# A nanobody against ribosomal protein bS6

How does a protein grip a surface that is both oily and charged? On the small ribosomal subunit protein bS6 from Herpetosiphonaceae, our site mixed hydrophobic side chains with glutamates and arginines, spread over strands and loops. Covering hydrophobic groups is favorable, but taking water away from a charge is costly unless a partner replaces it.

Our target was: MFHVGENIVRAYEMMTVLRPDLGGEEELNTTIETIQGYIKAQGGEVASTEQGAPWGRRKLAYPIDDYTEGFYFLTHFTLNADRVTEVERHLKLAPQILRYLLIRDETKR

Our starting nanobody was: EVQLVESGGGLVQAGGSLRLSCVASGITRGLIFAAWYRQPPGNERDWVATIFGDMPFYADSVKGRFTVSRDNAKNTLYLQMNSLEPEDTATYYCWDRRRQIWGQGTLVTVSS

Predicted structure:
Amino acid sequence: MFHVGENIVRAYEMMTVLRPDLGGEEELNTTIETIQGYIKAQGGEVASTEQGAPWGRRKLAYPIDDYTEGFYFLTHFTLNADRVTEVERHLKLAPQILRYLLIRDETKR
Amino acid sequence: EVQLVESGGGLVQAGGSLRLSCVASGITRGLIFAAWYRQPPGNERDWVATIFGDMPFYADSVKGRFTVSRDNAKNTLYLQMNSLEPEDTATYYCWDRRRQIWGQGTLVTVSS
């Protein structure tokens, strides 16, 4: 079975963990927008971002760079599968990000 | 049609353990983004734990005592509950976040 054209654009869910010391709410929101920008720059579309309960500021399972807490937020987006590697390259270089987990959402088209 | 069926509830003494299962039917890729909630008698449904891929999340009230996990081959979400306390008494529900469907619930009663 096959879906011409549609097999290129896929839905993704990403949990991102930011440093807890990003200043105030304004710096946090700017950082979230920068991360969304990595997706948009590759032609992706951000469907939603969730930063409220149960996400937000939480203790880490283990310390990262001496941080014991992080700020968790969930991003739902669509992107050409061929562009995911470039988004991840930016994420891996971002000093604000402690960790991320990106998973394809196969329940969506 | 996708359905979630919880099992493993029952009556247990304080300090005891139970393992809940939530089996999903009608899916092929497992419960990748799913959660456990609980509803104490006469109260609202409270979040207990979530799993996203291999990343687990817990409510403060259960952290260190409960473990959420999943088995993709069996399309099953688990909740291992240790050191149970009377306040853990509730109906426990499985929630598939991606499909936004609930299971029927399984009752856990913890006696002192």
């Amino acid at each position: 079975m096959f879906h011409v054209g549609e097999n290129i654009v896929r839905a993704y869910e990403m949990m991102t963990v930011l440093r807890p010391d990003l200043g105030g709410e304004e710096e946090l929101n700017t950082t979230i927008e920068t991360i969304q920008g990595y997706i948009k720059a590759q032609g992706g579309e951000v469907a939603s971002t969730e930063q409220g309960a149960p996400w937000g500021r939480r203790k880490l399972a283990y310390p990262i760079d001496d941080y014991t807490e992080g700020f968790y937020f969930l991003t739902h987006f669509t992107l050409n599968a061929d562009r995911v590697t470039e988004v991840e390259r930016h994420l891996k270089l971002a000093p604000q990000i402690l960790r991320y987990l990106l998973i394809r959402d196969e329940t969506k088209r | 049609e996708v359905q979630l069926v919880e099992s493993g509830g029952g009556l247990v003494q304080a300090g005891g353990s139970l393992r809940l299962s939530c089996v999903a039917s009608g899916i092929t890729r497992g419960l990748i983004f799913a959660a456990w909630y609980r509803q104490p008698p006469g109260n609202e449904r409270d979040w207990v734990a979530t799993i996203f891929g291999d990343m687990p999340f817990y409510a403060d009230s259960v952290k260190g005592r409960f473990t959420v996990s999943r088995d993709n081959a069996k399309n099953t979400l688990y909740l291992q509950m240790n050191s149970l306390e009377p306040e853990d008494t509730a109906t426990y529900y499985c929630w598939d976040r991606r499909r936004q469907i609930w299971g029927q619930g399984t009752l856990v009663t913890v006696s002192s």

I number residues sequentially along each chain, without an antibody numbering scheme. Every structure and outcome here was computed, and none was tested at the bench. Each variant was built on the best design so far, the reference, and compared with it.

## The CDR3 salt bridge and the CDR2 loop

The binder with Arg97Tyr was predicted to be far weaker than the reference. Its Arg97, in CDR3, had formed a salt bridge with target Glu50, and with tyrosine there the model found no reliable docking position. I infer that a neutral ring was a poor replacement for a long, positively charged side chain.

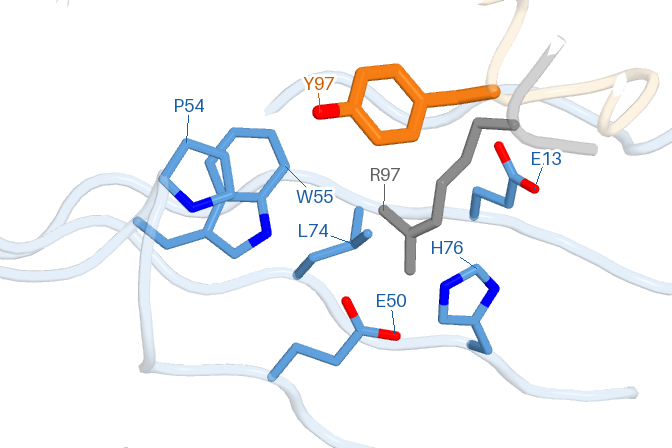
Arg97Tyr near target Glu50, Trp55 and His76, with the old side chain gray, the new one orange and target residues blue. Dashes in these pictures mark polar contacts in a single prediction; only those that persist from model to model count as bonds in the text.

We checked Phe57Gly/Tyr58Ile in silico, and it looked like a major downgrade, with no trustworthy complex. In CDR2, Phe57 had rested against target Met15, Trp55 and Tyr72, while Tyr58 used its backbone to hydrogen-bond to target Arg58. Isoleucine could in principle keep that bond, so I suspect the missing phenyl ring, although the substitutions were not separated.

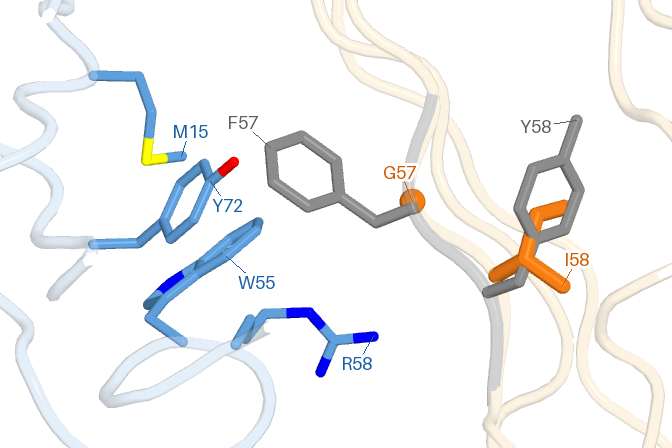
Phe57Gly/Tyr58Ile laid onto the reference pose, beside target Met15, Trp55, Arg58 and Tyr72.

Introducing Gly53Pro/Arg97Tyr sharply lowered the predicted affinity and left the docking uncertain. The binder's Gly53, in CDR2, had only grazed target Leu101 and Ile103. Proline restricts a backbone, but losing the bridge to target Glu50 could have been enough, since Arg97Tyr had already fared this badly alone.

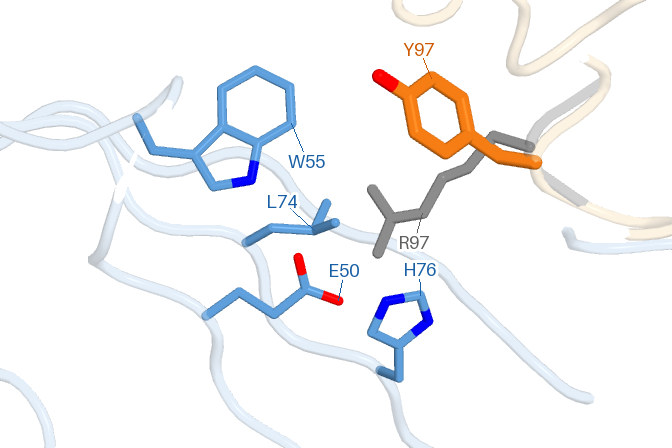
Arg97Tyr from this double variant, laid onto the reference pose near target Glu50 and His76.

Phe57Asp/Arg97Glu was expected to weaken the complex greatly, and no convincing arrangement emerged. In the old geometry, one new carboxylate would have faced target Met15, Trp55 and Tyr72, and the other would have repelled target Glu50. Either could have been responsible.

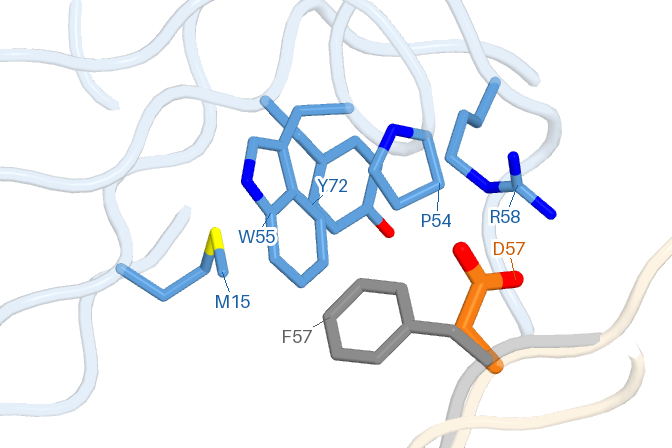
Phe57Asp from this double variant, laid onto the reference pose near target Met15, Trp55 and Tyr72.

Applied to this binder, Met55Leu was predicted to benefit binding. The CDR2 methionine had touched target Met15, Arg99 and Leu101, whereas leucine kept only the two hydrophobic partners. Its branched, less flexible side chain may have fitted them better and given up less freedom on binding. This variant became the reference.

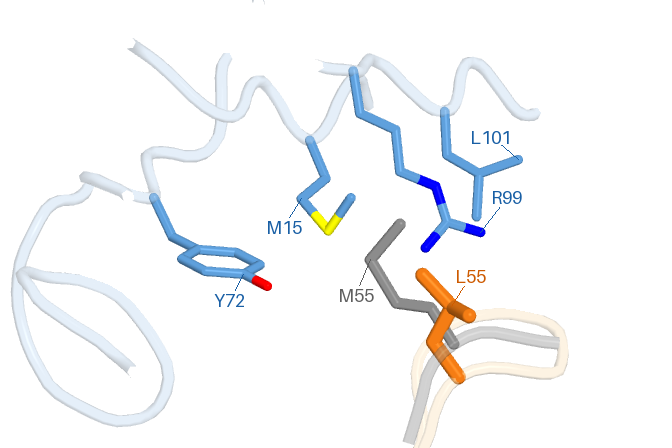
Met55Leu beside target Met15, Arg99 and Leu101.

## The acidic loop and the margins of the site

My read on Arg29Gln/Arg98Asn was a probable large loss in affinity. In CDR1, Gln29 still lay against target Glu106 but could not keep the salt bridge. In CDR3, Asn98 gave up bridges to target Glu13 and Asp105, while hydrogen-bonding to the target backbone at Arg104, Glu106 and Thr107. Those neutral bonds apparently did not repay the lost charge pairs, though I could not apportion the loss between the substitutions.

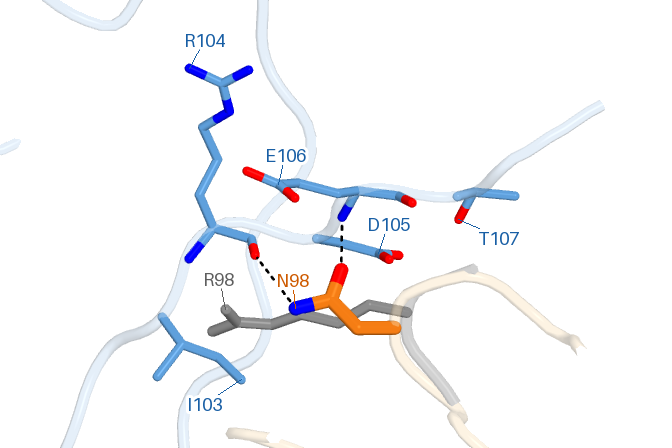
Arg98Asn, with the old binder laid onto the new pose, along target residues Ile103 to Thr107.

The binder with Thr50Ser came out far weaker in the prediction, without a dependable binding mode. Its Thr50, in CDR2, had leaned on target Pro54. Serine lacks just one methyl group, which may have supported that contact or the local fold, but so small a contact did not explain so large an effect.

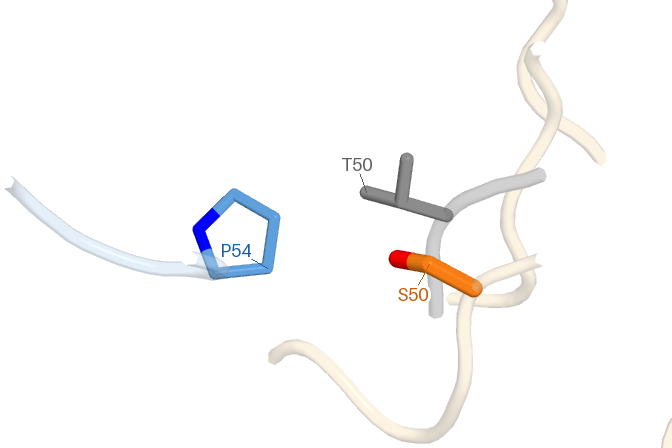
Thr50Ser beside target Pro54.

Checked computationally, Ile32Leu looked like a severe downgrade. In this reference, Ile32 of CDR1 had no consistent target contact, and leucine merely brushed target Ile103. Elsewhere, binder Arg97 lost a hydrogen bond to target His76. Moving the side-chain branch may have reshaped the loop, but the cause remained unclear.

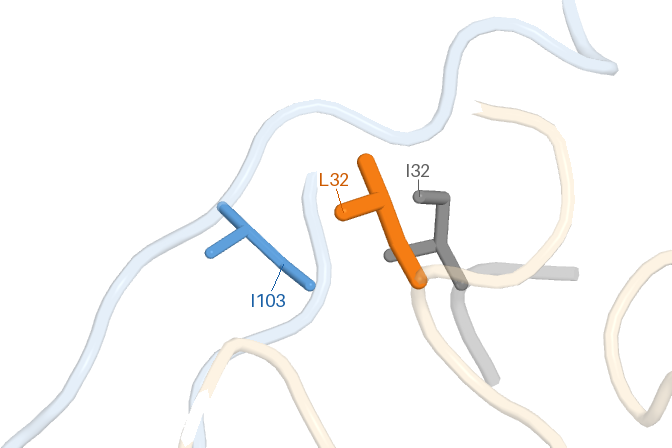
Ile32Leu near target Ile103.

## The hydrophobic patch

Introducing Leu55Met/Arg99Tyr lowered the predicted affinity. The restored methionine touched target Met15 and Arg99 but lost target Leu101. In the binder's CDR3, Tyr99 settled against target Thr107, which the arginine had only skimmed. Undoing the earlier gain at position 55 could have accounted for the decline, so the tyrosine's effect stayed unknown.

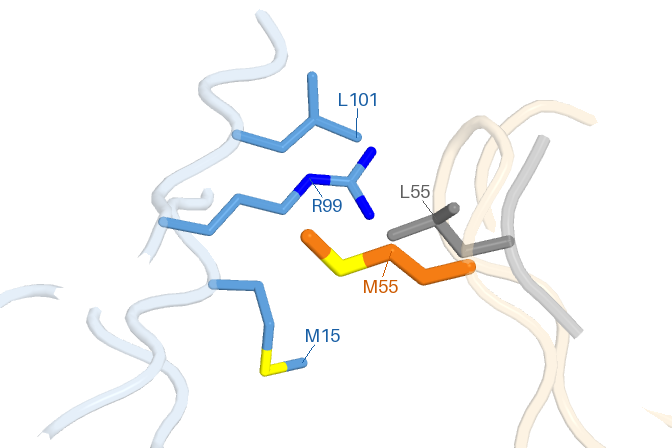
Leu55Met from this double variant, beside target Met15, Arg99 and Leu101.

Phe57Tyr/Arg97Ser was expected to weaken the complex severely, and the model could not place it with confidence. Serine was presumably too short to replace Arg97's links to target Glu50 and His76. Tyrosine added a hydroxyl to a ring surrounded by target Met15, Pro54, Trp55, Arg58 and Tyr72, but this pairing could not show whether that was tolerated.

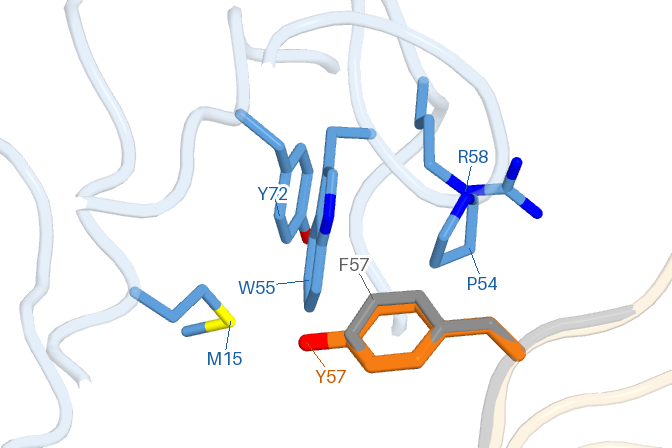
Phe57Tyr from this double variant, laid onto the reference pose near target Met15, Trp55 and Tyr72.

Phe52Trp/Leu55Gly was predicted to be highly detrimental, again with no settled pose. The binder's Phe52, in CDR2, had nestled among target Glu13, Met15, Trp55, Leu74, Leu101 and Ile103. Tryptophan may have crowded that space, while glycine removed the leucine that covered target Met15 and Leu101. Neither could be blamed alone.

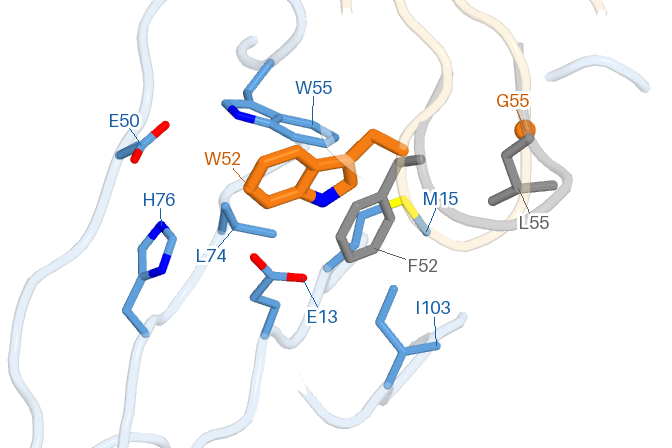
Phe52Trp/Leu55Gly laid onto the reference pose, near target Glu13, Met15, Trp55, Leu74 and Ile103.

I read Phe57Asp as a probable steep loss in affinity, and it yielded no credible complex. This time the substitution stood alone. A small, charged side chain presumably could not replace the ring's broad contact with target Met15, Pro54, Trp55 and Tyr72, even with the positive target Arg58 nearby.

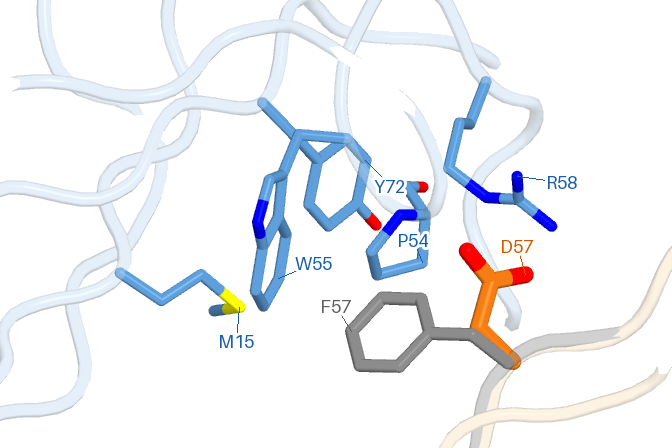
Phe57Asp laid onto the reference pose, among target Met15, Pro54, Trp55, Arg58 and Tyr72.

The binder with Gly53Met was modelled as much weaker than the reference. Glycine had scarcely reached target Ile103, whereas methionine pressed against both it and target Leu101. However, binder Trp47, Thr50 and Arg98 lost packing against target Ala53, Pro54 and Asp105, respectively. The added bulk may have shifted the binder, or the loop may have needed glycine's backbone freedom.

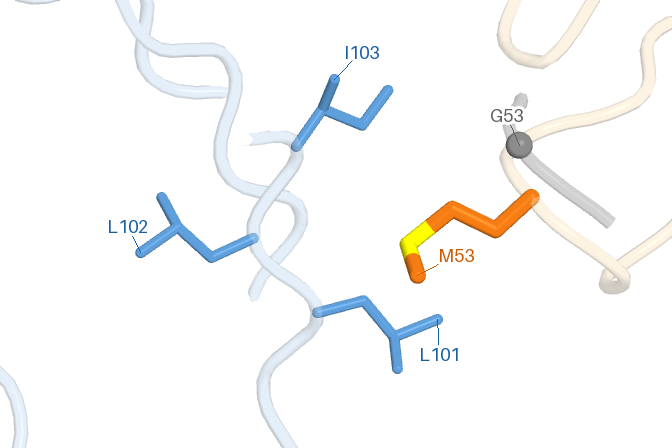
Gly53Met beside target Leu101, Leu102 and Ile103.

In silico, Leu55Ser looked like a large downgrade. Serine made a hydrogen bond to target Arg99 but abandoned target Met15 and Leu101, and binder Phe57 lost touch with target Pro54 and Arg58. An exposed hydrogen bond competes with water, and here it seemed worth less than the hydrophobic cover it replaced.

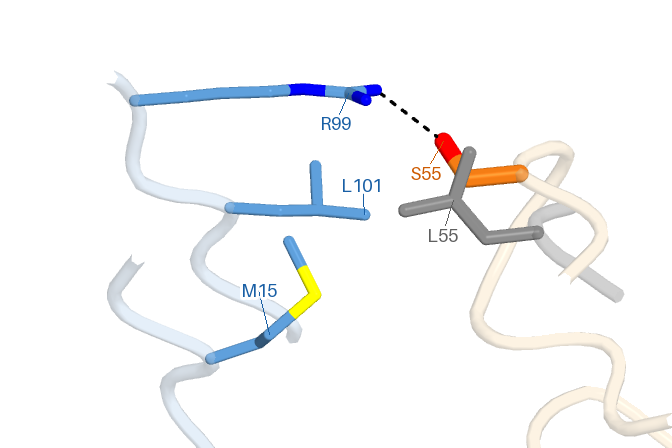
Leu55Ser near target Met15, Arg99 and Leu101.

## CDR1 and the target's glutamates

Introducing Phe33Asn/Ala34Met raised the predicted affinity. The binder's Phe33 had lain against target Glu13, Trp55 and Leu74, whereas Asn33 hydrogen-bonded to that glutamate. An amide may have suited the carboxylate better than a nonpolar ring did. Binder Ile32 also gained contact with target Ile103. Position 34 made no lasting target contact before or after, but methionine could have helped from within the nanobody, so the credit belonged to the pair. This variant became the reference.

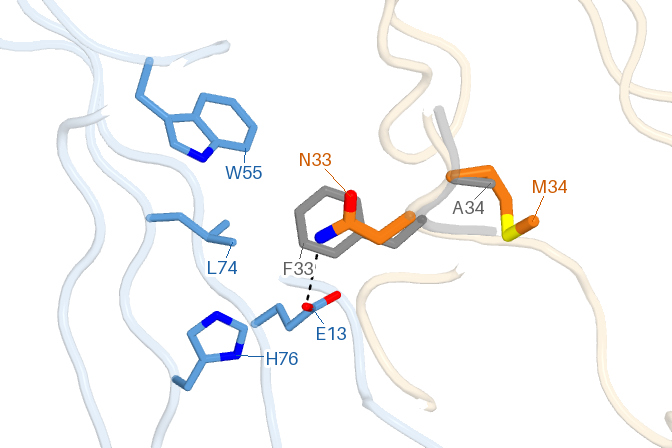
Phe33Asn/Ala34Met near target Glu13, Trp55, Leu74 and His76.

Arg29His was expected to leave the complex essentially unchanged. In this reference, Arg29 rested on target Glu106 without a salt bridge. Histidine kept that contact and added a hydrogen bond, while binder Phe57 regained contact with target Met15. Neither brought a clear gain, so the reference stayed.

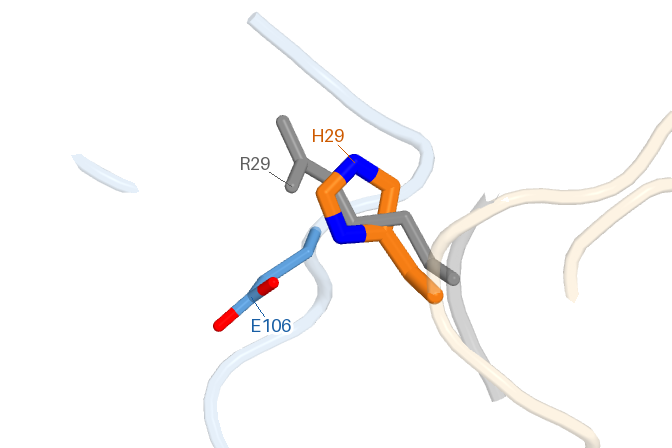
Arg29His beside target Glu106.

## What this surface asks of a binder

The best design carried Phe33Asn/Ala34Met/Met55Leu. It had a confidently modelled interface and was predicted to bind far better than the starting nanobody.

Its sequence was: EVQLVESGGGLVQAGGSLRLSCVASGITRGLINMAWYRQPPGNERDWVATIFGDLPFYADSVKGRFTVSRDNAKNTLYLQMNSLEPEDTATYYCWDRRRQIWGQGTLVTVSS

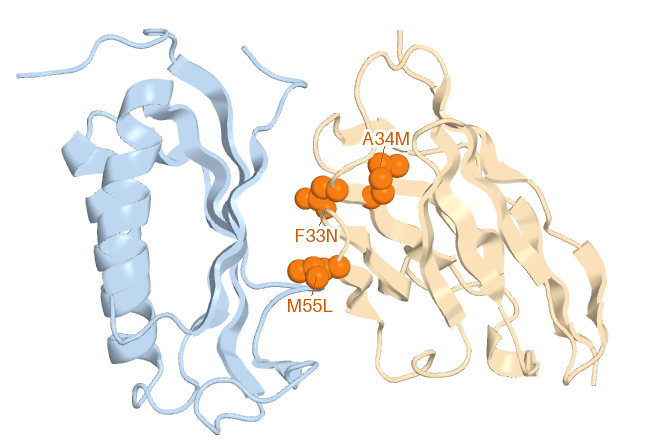
The final complex, with the target pale blue, the binder pale orange and the side chains that differ from the start as orange spheres.

The predictions favored a hydrophobic center built from CDR2. Binder Phe52 spanned the target's strand surface, Leu55 covered target Met15 and Leu101, and Phe57 lay against target Pro54, Trp55 and Tyr72. Leucine beat both methionine and serine at position 55.

Around that center, they favored partners for the target's acids: binder Arg97 for Glu50, Arg98 for Glu13 and Asp105, and Asn33, introduced with Met34, for Glu13. Binder position 29, facing target Glu106, accepted either arginine or histidine.

The changes to avoid, by these predictions, were small polar or charged residues at binder positions 55 and 57, loss of the charge at 97 and probably at 98, and added bulk at Gly53. Even the conservative-looking Thr50Ser and Ile32Leu were costly in the model, so neither chemical similarity nor a new contact was a safe guide by itself.